Minibinder design against a Marinilabiliales RNA polymerase sigma-70 factor

A tryptophan keeping company with methionines and phenylalanines is the most distinctive residue of this helical site, which also holds acidic and amide side chains. The target is an RNA polymerase sigma-70 factor from Marinilabiliales, possibly a single domain of it, and the binder is a helical minibinder of 68 residues.

Target sequence: MVEFSDRDIVKGLKKGDMSSFQQLFDTKYSLFYAFIKGMIKNAWLAEDITQNIFMKVWIHREKLNPNKSLHNYLYVLAKNEVRDHFKLKSNLNHQEIEDDDKSFVEDFEGSIDAEVMTKQVAAIVLQMPEQRQRIYLMSREEMMSNNEIAEELNLSVRTIERHIFLALQDIRKSLPAFYLFLFAIFNS

Starting binder sequence: MKLSFEERLIISAKKRLLKQYEEYKKKGKAKIDIDEFEERLEKFDNAKSVPEVVEIYSEILEKIENGN

In silico complex, binder last:
């Protein structure tokens, strides 16, 4: 099986390659639809907003940077579209909201969403059995490979993989749905 | 009556193009007239995949904004 990187997808998009757009859609649409649906309760509106995001990716494809996070780019587009939706509703009701208020949304890494997700994941990790917690932190915070962790702890690589699997399962069971989608998008 | 995903995408694309066309025409910036715009929308009748819909959308949008 051949896997395509986000970098390869972006390179193909910049060349106007329709197969790259199909691959972008096949790999990213459902995840970002679920993310947007978590912010907007109306399924038809969430679908319309999600579709618009992917149309914008195509329209602006020449400006994409293959060396930057595609998921972050899509995240920023999604947040901007949702904010614009709520701004329109606010304008229909009352109009005192915008003075230098901007349509600017920081990327995910610097966002309040990332801060809240990190805190919620940290709280879940603190509740794990001590060894599972330790192995998870070595993998995700210290950026150690499974082999490196196995050597450090004098355990088999298979044992390390098992603990990481169980840690991810704990996080997936306990993380609220909105932040679970963000975790899936940015932590795989 | 259930529409396929591609059919819903076409409906959304046409709706967005109409909104853009009306805005450009109102500002005197539309580079194609209504007859050409409606004729180009018929290209969606033969679109069978997501990439085809998006390419047609992009082409029509460019004609509205830049002409030719």
């Amino acid at each position: 099986m051949v896997e395509f990187s986000d970098r390869d997808i972006v390179k193909g998009l910049k060349k106007g390659d329709m197969s790259s757009f199909q691959q972008l859609f096949d790999t990213k649409y459902s995840l970002f639809y679920a993310f947007i649906k978590g912010m907007i309760k109306n399924a038809w509106l969430a679908e319309d907003i999600t579709q618009n995001i992917f149309m914008k990716v195509w329209i602006h494809r020449e400006k994409l940077n293959p060396n930057k996070s595609l998921h972050n780019y899509l995240y920023v587009l999604a947040k901007n579209e949702v904010r614009d939706h709520f701004k329109l509703k606010s304008n229909l009701n009352h109009q005192e909201i915008e003075d230098d208020d901007k349509s600017f949304v920081e990327d995910f890494e610097g966002s309040i969403d990332a801060e809240v997700m990190t805190k919620q994941v940290a709280a879940i990790v603190l509740q794990m059995p001590e060894q599972r917690q330790r192995i998870y932190l070595m993998s995700r915070e210290e950026m150690m490979s499974n082999n490196e962790i196995a050597e450090e702890l004098n355990l088999s690589v298979r044992t390390i993989e098992r603990h990481i699997f169980l840690a991810l399962q704990d996080i997936r069971k306990s993380l609220p749905a909105f932040y679970l989608f963000l975790f899936a998008i940015f932590n795989s | 009556m259930k529409l396929s995903f591609e059919e819903r995408l076409i409906i959304s694309a046409k709706k967005r193009l109409l909104k853009q066309y009306e805005e450009y025409k109102k500002k005197g910036k539309a580079k194609i007239d209504i007859d050409e715009f409606e004729e180009r929308l018929e290209k969606f009748d033969n679109a069978k995949s997501v990439p085809e819909v998006v390419e047609i959308y992009s082409e029509i949008l460019e004609k509205i904004e830049n002409g030719n």

All structures here are computer models, and every verdict on binding is a prediction drawn from the modeled interface, with nothing measured. Mutations are always in the binder. Each variant is built on the current lead and compared with it, beginning with the starting design, which the model cannot place reliably on the target.

Pro51→Glu, in helix 3, underperforms the starting design in silico. It exchanges a rigid, nonpolar ring for a flexible, charged side chain. Neither version has a trustworthy binding mode, so contacts cannot explain the difference.

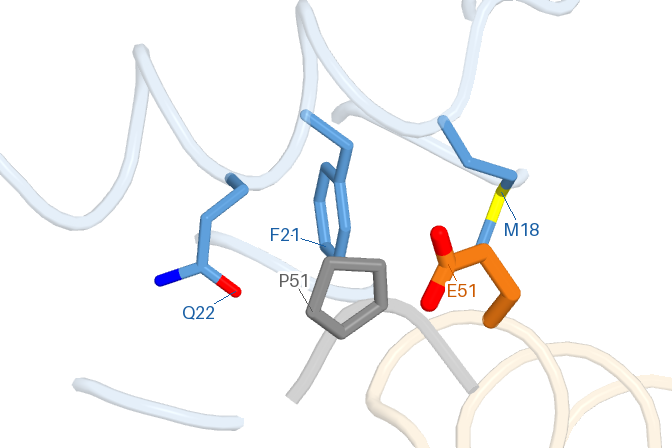
Pro51→Glu with target Met18, Phe21 and Gln22, showing the old side chain in gray, the new one in orange and the target's residues in blue. These views use one predicted model apiece and draw its polar contacts as dashes; the description keeps to bonds found in a majority of the models.

With Glu55→Gln, also in helix 3, the variant outperforms the starting design in silico and becomes the current lead. The binder now takes up a defined position, with Gln55 resting against target Met18 and Trp58 and hydrogen bonding to the tryptophan. Glutamine keeps glutamate's shape without its charge, which probably makes it easier to accommodate beside these largely nonpolar residues.

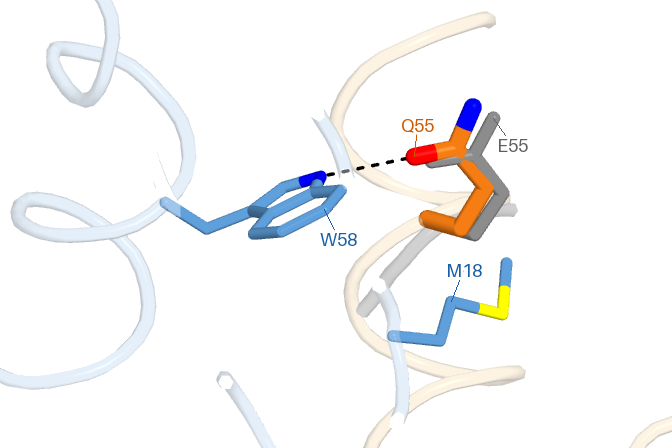
Glu55→Gln with target Met18 and Trp58.

The helix 3 combination Val54→Ile/Gln55→Leu/Tyr57→His underperforms in silico. In the current lead, Val54 nestles among target Phe21, Met55 and Trp58, Gln55 meets target Met18 and Trp58, and Tyr57 covers target Met55 and Ile59. The variant no longer docks convincingly. Isoleucine may crowd its space, leucine cannot hydrogen bond through its side chain, and histidine offers less nonpolar surface, but their effects cannot be separated.

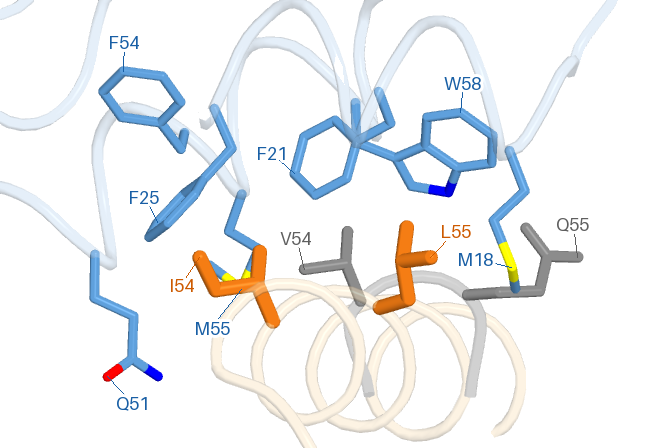
Val54→Ile and Gln55→Leu with target Met18, Phe21, Met55, Trp58 and nearby residues.

Arg16→Val, in helix 1, underperforms the current lead by a wide margin in silico. The arginine forms a salt bridge with target Asp48 and both touches and hydrogen bonds to target Asn52. With valine, the model finds no dependable placement. A short, uncharged side chain can replace neither polar interaction, which suggests that they help anchor the helix.

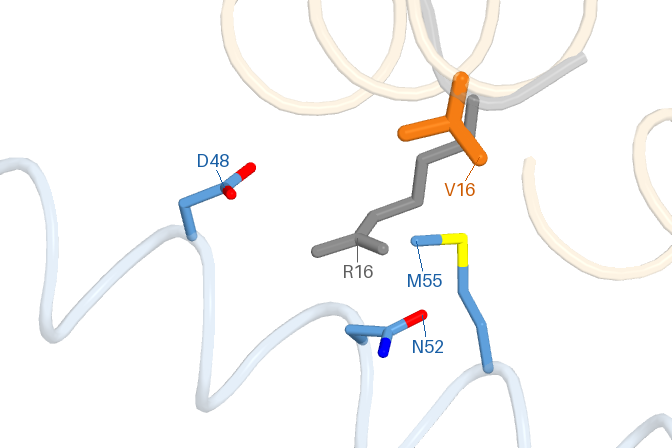
Arg16→Val, laid onto the earlier design's pose, with target Asp48, Asn52 and Met55.

Leu9→Tyr, in helix 1, greatly outperforms in silico and is carried forward. Leucine contacts only target Gln51, whereas tyrosine also reaches target Phe25 and Met55 and hydrogen bonds to the backbone of Gln51. A large ring with a polar tip appears well suited to this spot, where nonpolar and polar surfaces meet. The gain comes even though binder Gln55 loses its contact and hydrogen bond with target Trp58.

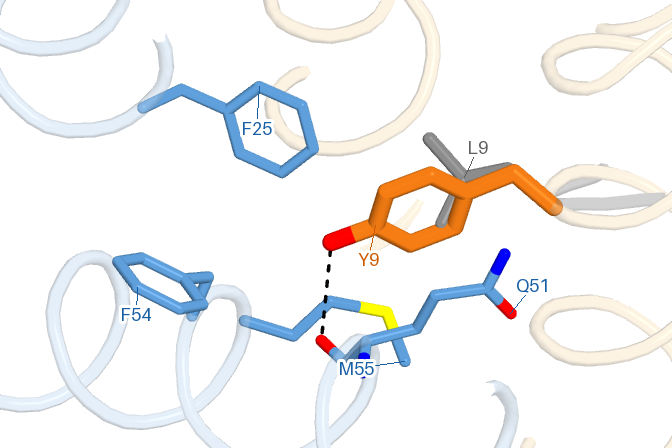
Leu9→Tyr with target Phe25, Gln51, Phe54 and Met55.

Val50→Ile, in helix 3, performs on a par with the current lead in silico and is not kept. Both branched side chains lean on target Phe25, so the extra carbon finds no new partner. Elsewhere, binder Gln55 recovers its interactions with target Trp58, while binder Leu61 parts from target Ile59.

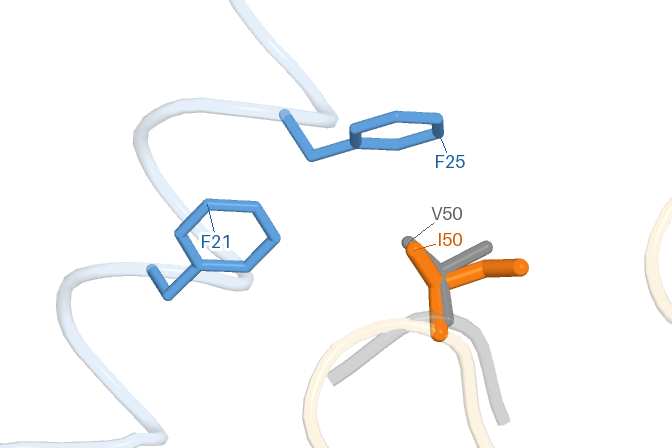
Val50→Ile with target Phe21 and Phe25.

Combining Val50→Met/Pro51→Trp/Tyr57→Val in helix 3 gives a variant that badly underperforms in silico. Before the change, Val50 meets target Phe25, Pro51 sits against target Phe21 and Gln22, and Tyr57 spans target Met55 and Ile59. Afterward, the binder's position is uncertain. Added bulk at the first two positions and lost reach at the third could all disturb the fit, and none can be singled out.

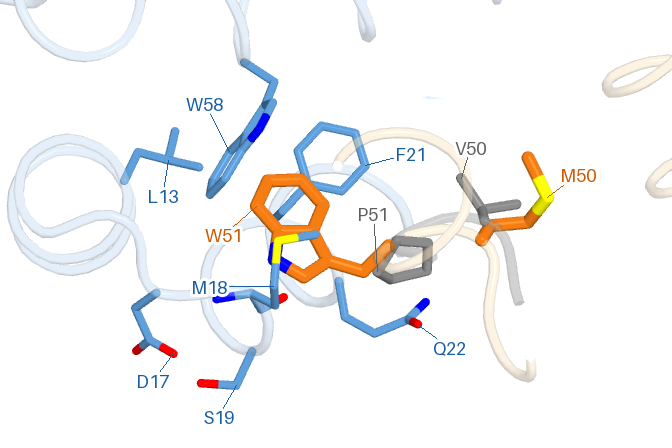
Pro51→Trp and Val50→Met, laid onto the earlier design's pose, with target Met18, Phe21, Gln22, Trp58 and nearby residues.

Tyr57→Phe, in helix 3, roughly matches the current lead in silico, and tyrosine stays. Phenylalanine lies across the same target residues, Met55 and Ile59. The ring evidently supplies the useful surface, with the hydroxyl adding little.

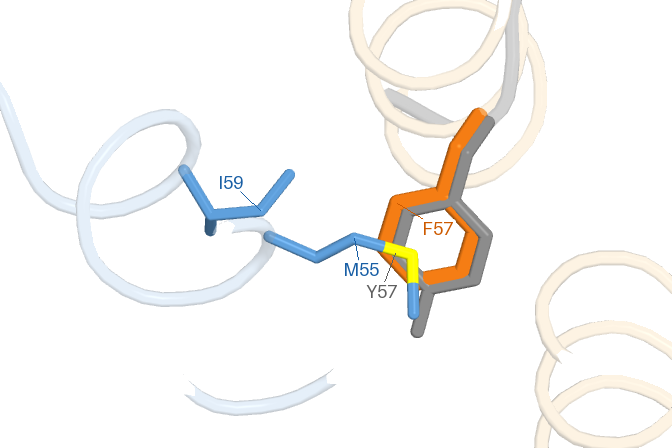
Tyr57→Phe with target Met55 and Ile59.

Made on the current lead, with its Tyr9 and Gln55, Pro51→Glu underperforms in silico. Proline contacts target Phe21 and Gln22, while glutamate keeps Gln22 but trades Phe21 for target Met18. Binder Phe5 gains a contact with target Gln51, and binder Arg8 with target Trp44, without making up the difference. A compact, nonpolar ring probably suits this part of the target better than a carboxylate, and proline may also help define the start of helix 3.

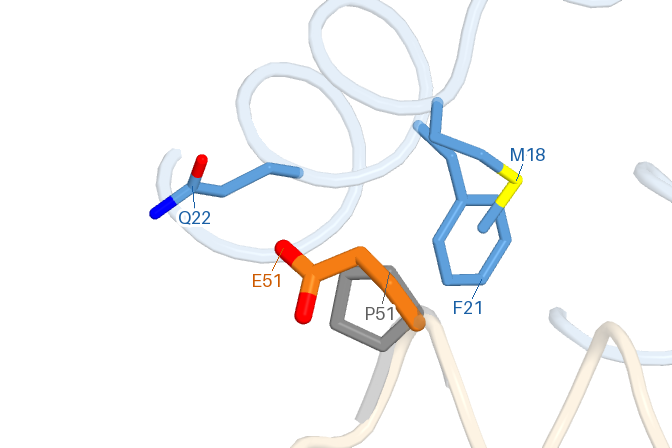
Pro51→Glu with target Met18, Phe21 and Gln22.

Arg8→Tyr/Ala13→Tyr/Leu61→Phe, spread over helices 1 and 3, severely underperforms in silico. In the current lead, Arg8 forms a salt bridge with target Glu47, Ala13 just grazes target Met55, and Leu61 rests on target Ile59. With aromatics at these positions, no credible binding mode emerges. The missing positive charge and crowding by the rings are both plausible causes.

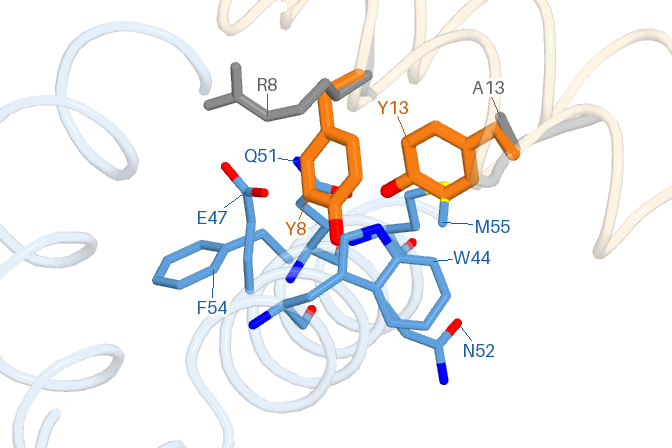
Arg8→Tyr and Ala13→Tyr, laid onto the earlier design's pose, with target Trp44, Glu47, Gln51, Met55 and nearby residues.

In silico, Ser12→Asn/Ile34→Leu/Leu61→Val outperforms the current lead and replaces it, carrying all three mutations forward. In helix 1, Ser12 hydrogen bonds to target Asp48, whereas the longer Asn12 lies against Asp48 and hydrogen bonds to target Gln51. Position 34, in helix 2, has no lasting contact with the target in either form, and Val61 in helix 3 keeps leucine's contact with target Ile59. The asparagine makes the most visible change, but the credit belongs to the set.

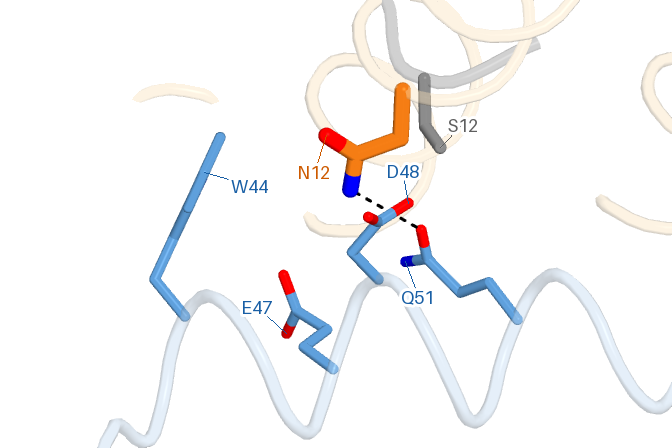
Ser12→Asn with target Trp44, Glu47, Asp48 and Gln51.

Glu23→Leu, in helix 1, makes no real difference in silico and is dropped. Neither side chain engages the target consistently, which probably explains why swapping a charge for a nonpolar group matters so little.

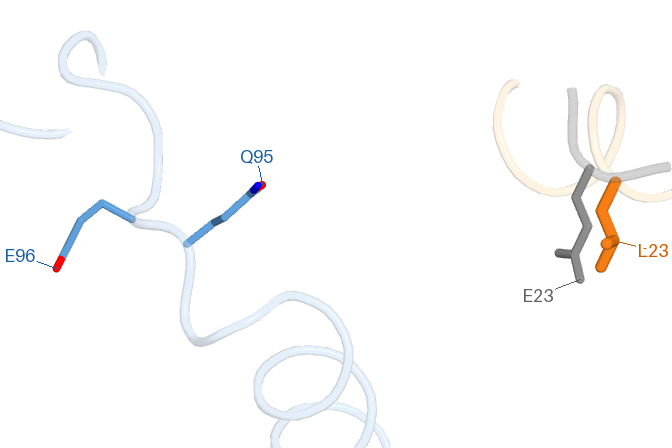
Glu23→Leu with target Gln95 and Glu96.

Lys15→Arg/Leu17→Ala/Tyr57→Phe comes out level with the current lead in silico and is not adopted. In helix 1, Lys15 only brushes target Trp44, while Arg15 forms a salt bridge with target Asp48, and position 17 makes no stable contact before or after. Phe57 preserves the helix 3 contacts with target Met55 and Ile59. The new salt bridge brings no net gain in this combination, perhaps because binder Arg16 already pairs with Asp48 in the current lead.

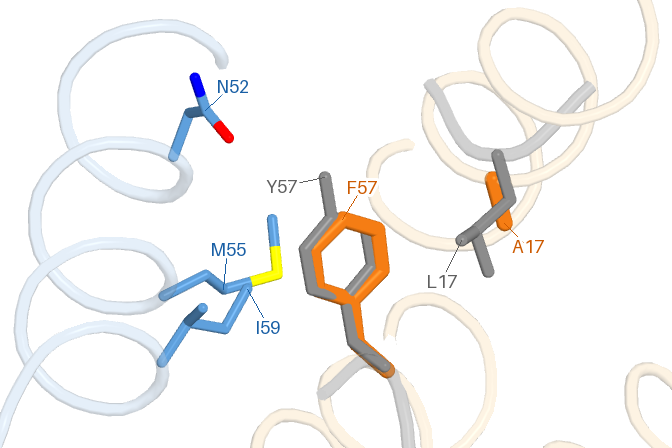
Tyr57→Phe and Leu17→Ala with target Asn52, Met55 and Ile59.

Arg8→Lys, in helix 1, underperforms sharply in silico. Arginine's salt bridge with target Glu47 gives way to glancing contacts between the lysine and target Glu47 and Gln51, and binder Phe5 loses its own contact with Glu47. Positive charge alone is apparently not enough. Arginine's longer reach and flat guanidinium group probably allow a pairing that lysine cannot reproduce here.

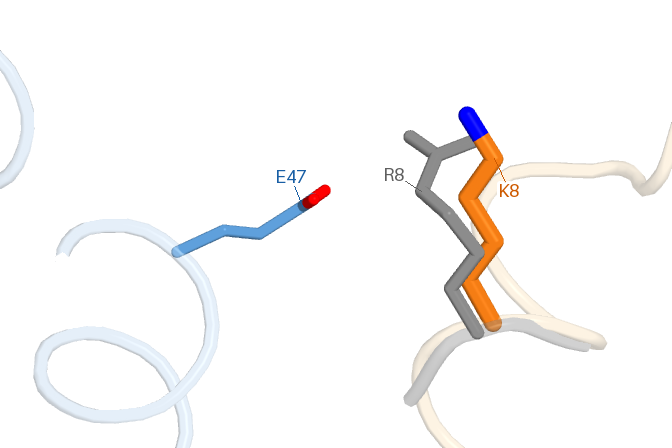
Arg8→Lys with target Glu47.

The helix 3 variant Val50→Ile/Pro51→Glu/Tyr57→Phe heavily underperforms in silico. In the current lead, Val50 touches target Phe25, Pro51 fits against target Met18, Phe21 and Gln22, and Tyr57 covers target Met55 and Ile59. The variant cannot be placed with any assurance. Glutamate is the likeliest cause, since on an earlier lead it is harmful alone while the other two mutations are neutral, though the combination may deepen the loss.

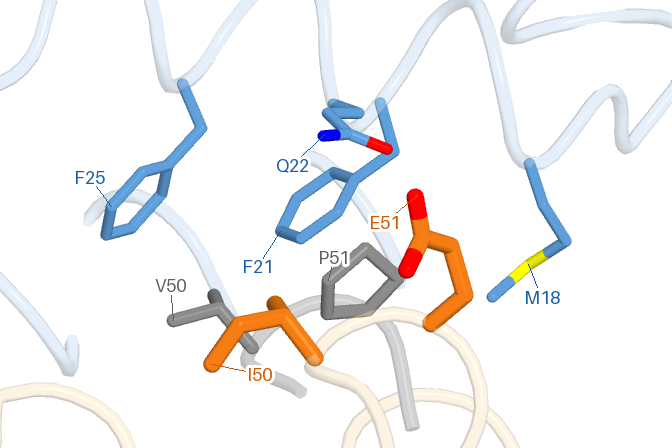
Pro51→Glu and Val50→Ile with target Met18, Phe21, Gln22 and Phe25.

On its own, Val50→Ile neither outperforms nor underperforms the current lead in silico, so valine remains. Isoleucine again takes over the contact with target Phe25. This helix 3 position seems to accept either branched side chain equally well.

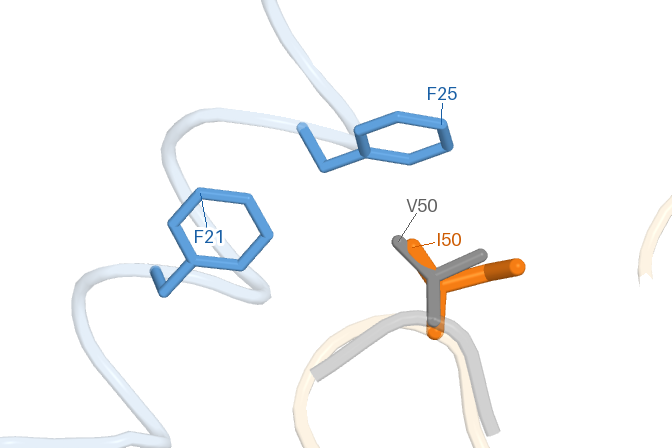
Val50→Ile with target Phe21 and Phe25.

Shortening a helix 3 side chain with Tyr57→Thr yields a variant that underperforms in silico. Threonine still touches target Met55 but no longer reaches target Ile59, and binder Val61 loses Ile59 too. Given that phenylalanine is tolerated, the likely requirement is a ring broad enough to span both target residues.

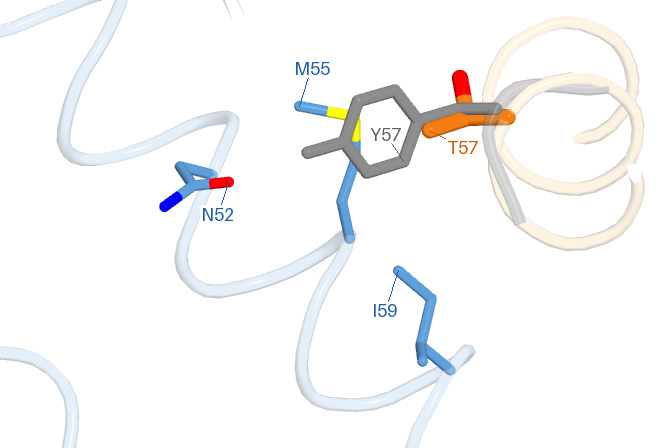
Tyr57→Thr with target Asn52, Met55 and Ile59.

Tyr9→Ser, in helix 1, underperforms by a large margin in silico. Serine hydrogen bonds with target Gln51 but gives up tyrosine's packing against target Phe25, Gln51 and Met55. Binder Asn12 shifts its hydrogen bond from target Gln51 to Trp44, which it now also lies against, and binder Pro51 picks up target Phe25. As leucine also does much worse than tyrosine here, the ring's broad coverage seems to provide something that a smaller side chain cannot, polar or not.

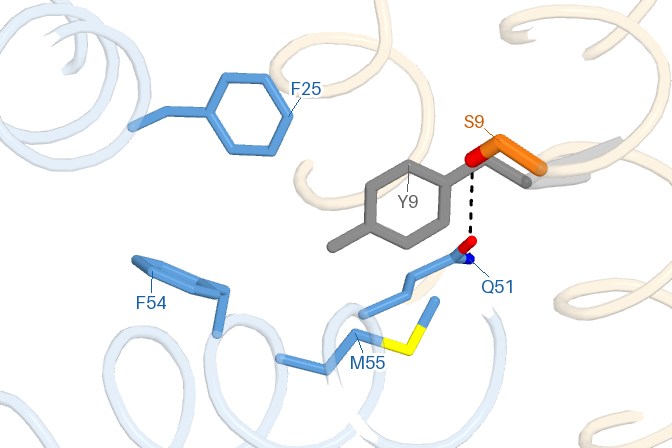
Tyr9→Ser with target Phe25, Gln51, Phe54 and Met55.

The best design overall carries Leu9→Tyr/Ser12→Asn/Ile34→Leu/Glu55→Gln/Leu61→Val. It far outperforms the starting design in silico, and its interface is predicted with confidence.

Final binder sequence: MKLSFEERYIINAKKRLLKQYEEYKKKGKAKIDLDEFEERLEKFDNAKSVPEVVQIYSEIVEKIENGN

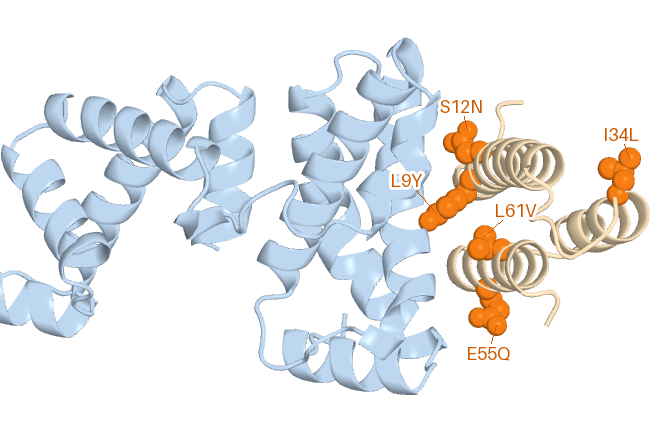
The whole final complex, with the target in pale blue, the binder in pale orange and the side chains that differ from the start as orange spheres.

The predictions favor a binder that meets the target's polar residues with helix 1 and its nonpolar patch mainly with helix 3. On helix 1, they call for arginine at position 8, paired with target Glu47, and at position 16, paired with target Asp48 and lying against Asn52. Tyrosine at position 9 links the two surfaces, covering target Phe25, Gln51 and Met55 and hydrogen bonding to the Gln51 backbone. Binder Phe5 adds contacts with target Phe25, Tyr29 and Glu47, and binder Asn12 with target Asp48 and Gln51, although neither is tested in isolation.

On helix 3, the models favor valine or isoleucine at position 50 against target Phe25, and proline at 51 against target Met18, Phe21 and Gln22. Neutral glutamine suits position 55, where in the final model it touches target Met18 and hydrogen bonds to Trp58, and tyrosine or phenylalanine suits position 57, over target Met55 and Ile59. Binder Val54, among target Phe21, Met55 and Trp58, and binder Val61, on target Ile59, complete the nonpolar face, though they are varied only in combinations.

Predicted binding suffers with glutamate at binder position 51 or 55, lysine at 8, valine at 16, leucine or serine at 9, and threonine at 57. Combinations that put several bulkier side chains into the interface at once also fare poorly in the models and are best avoided.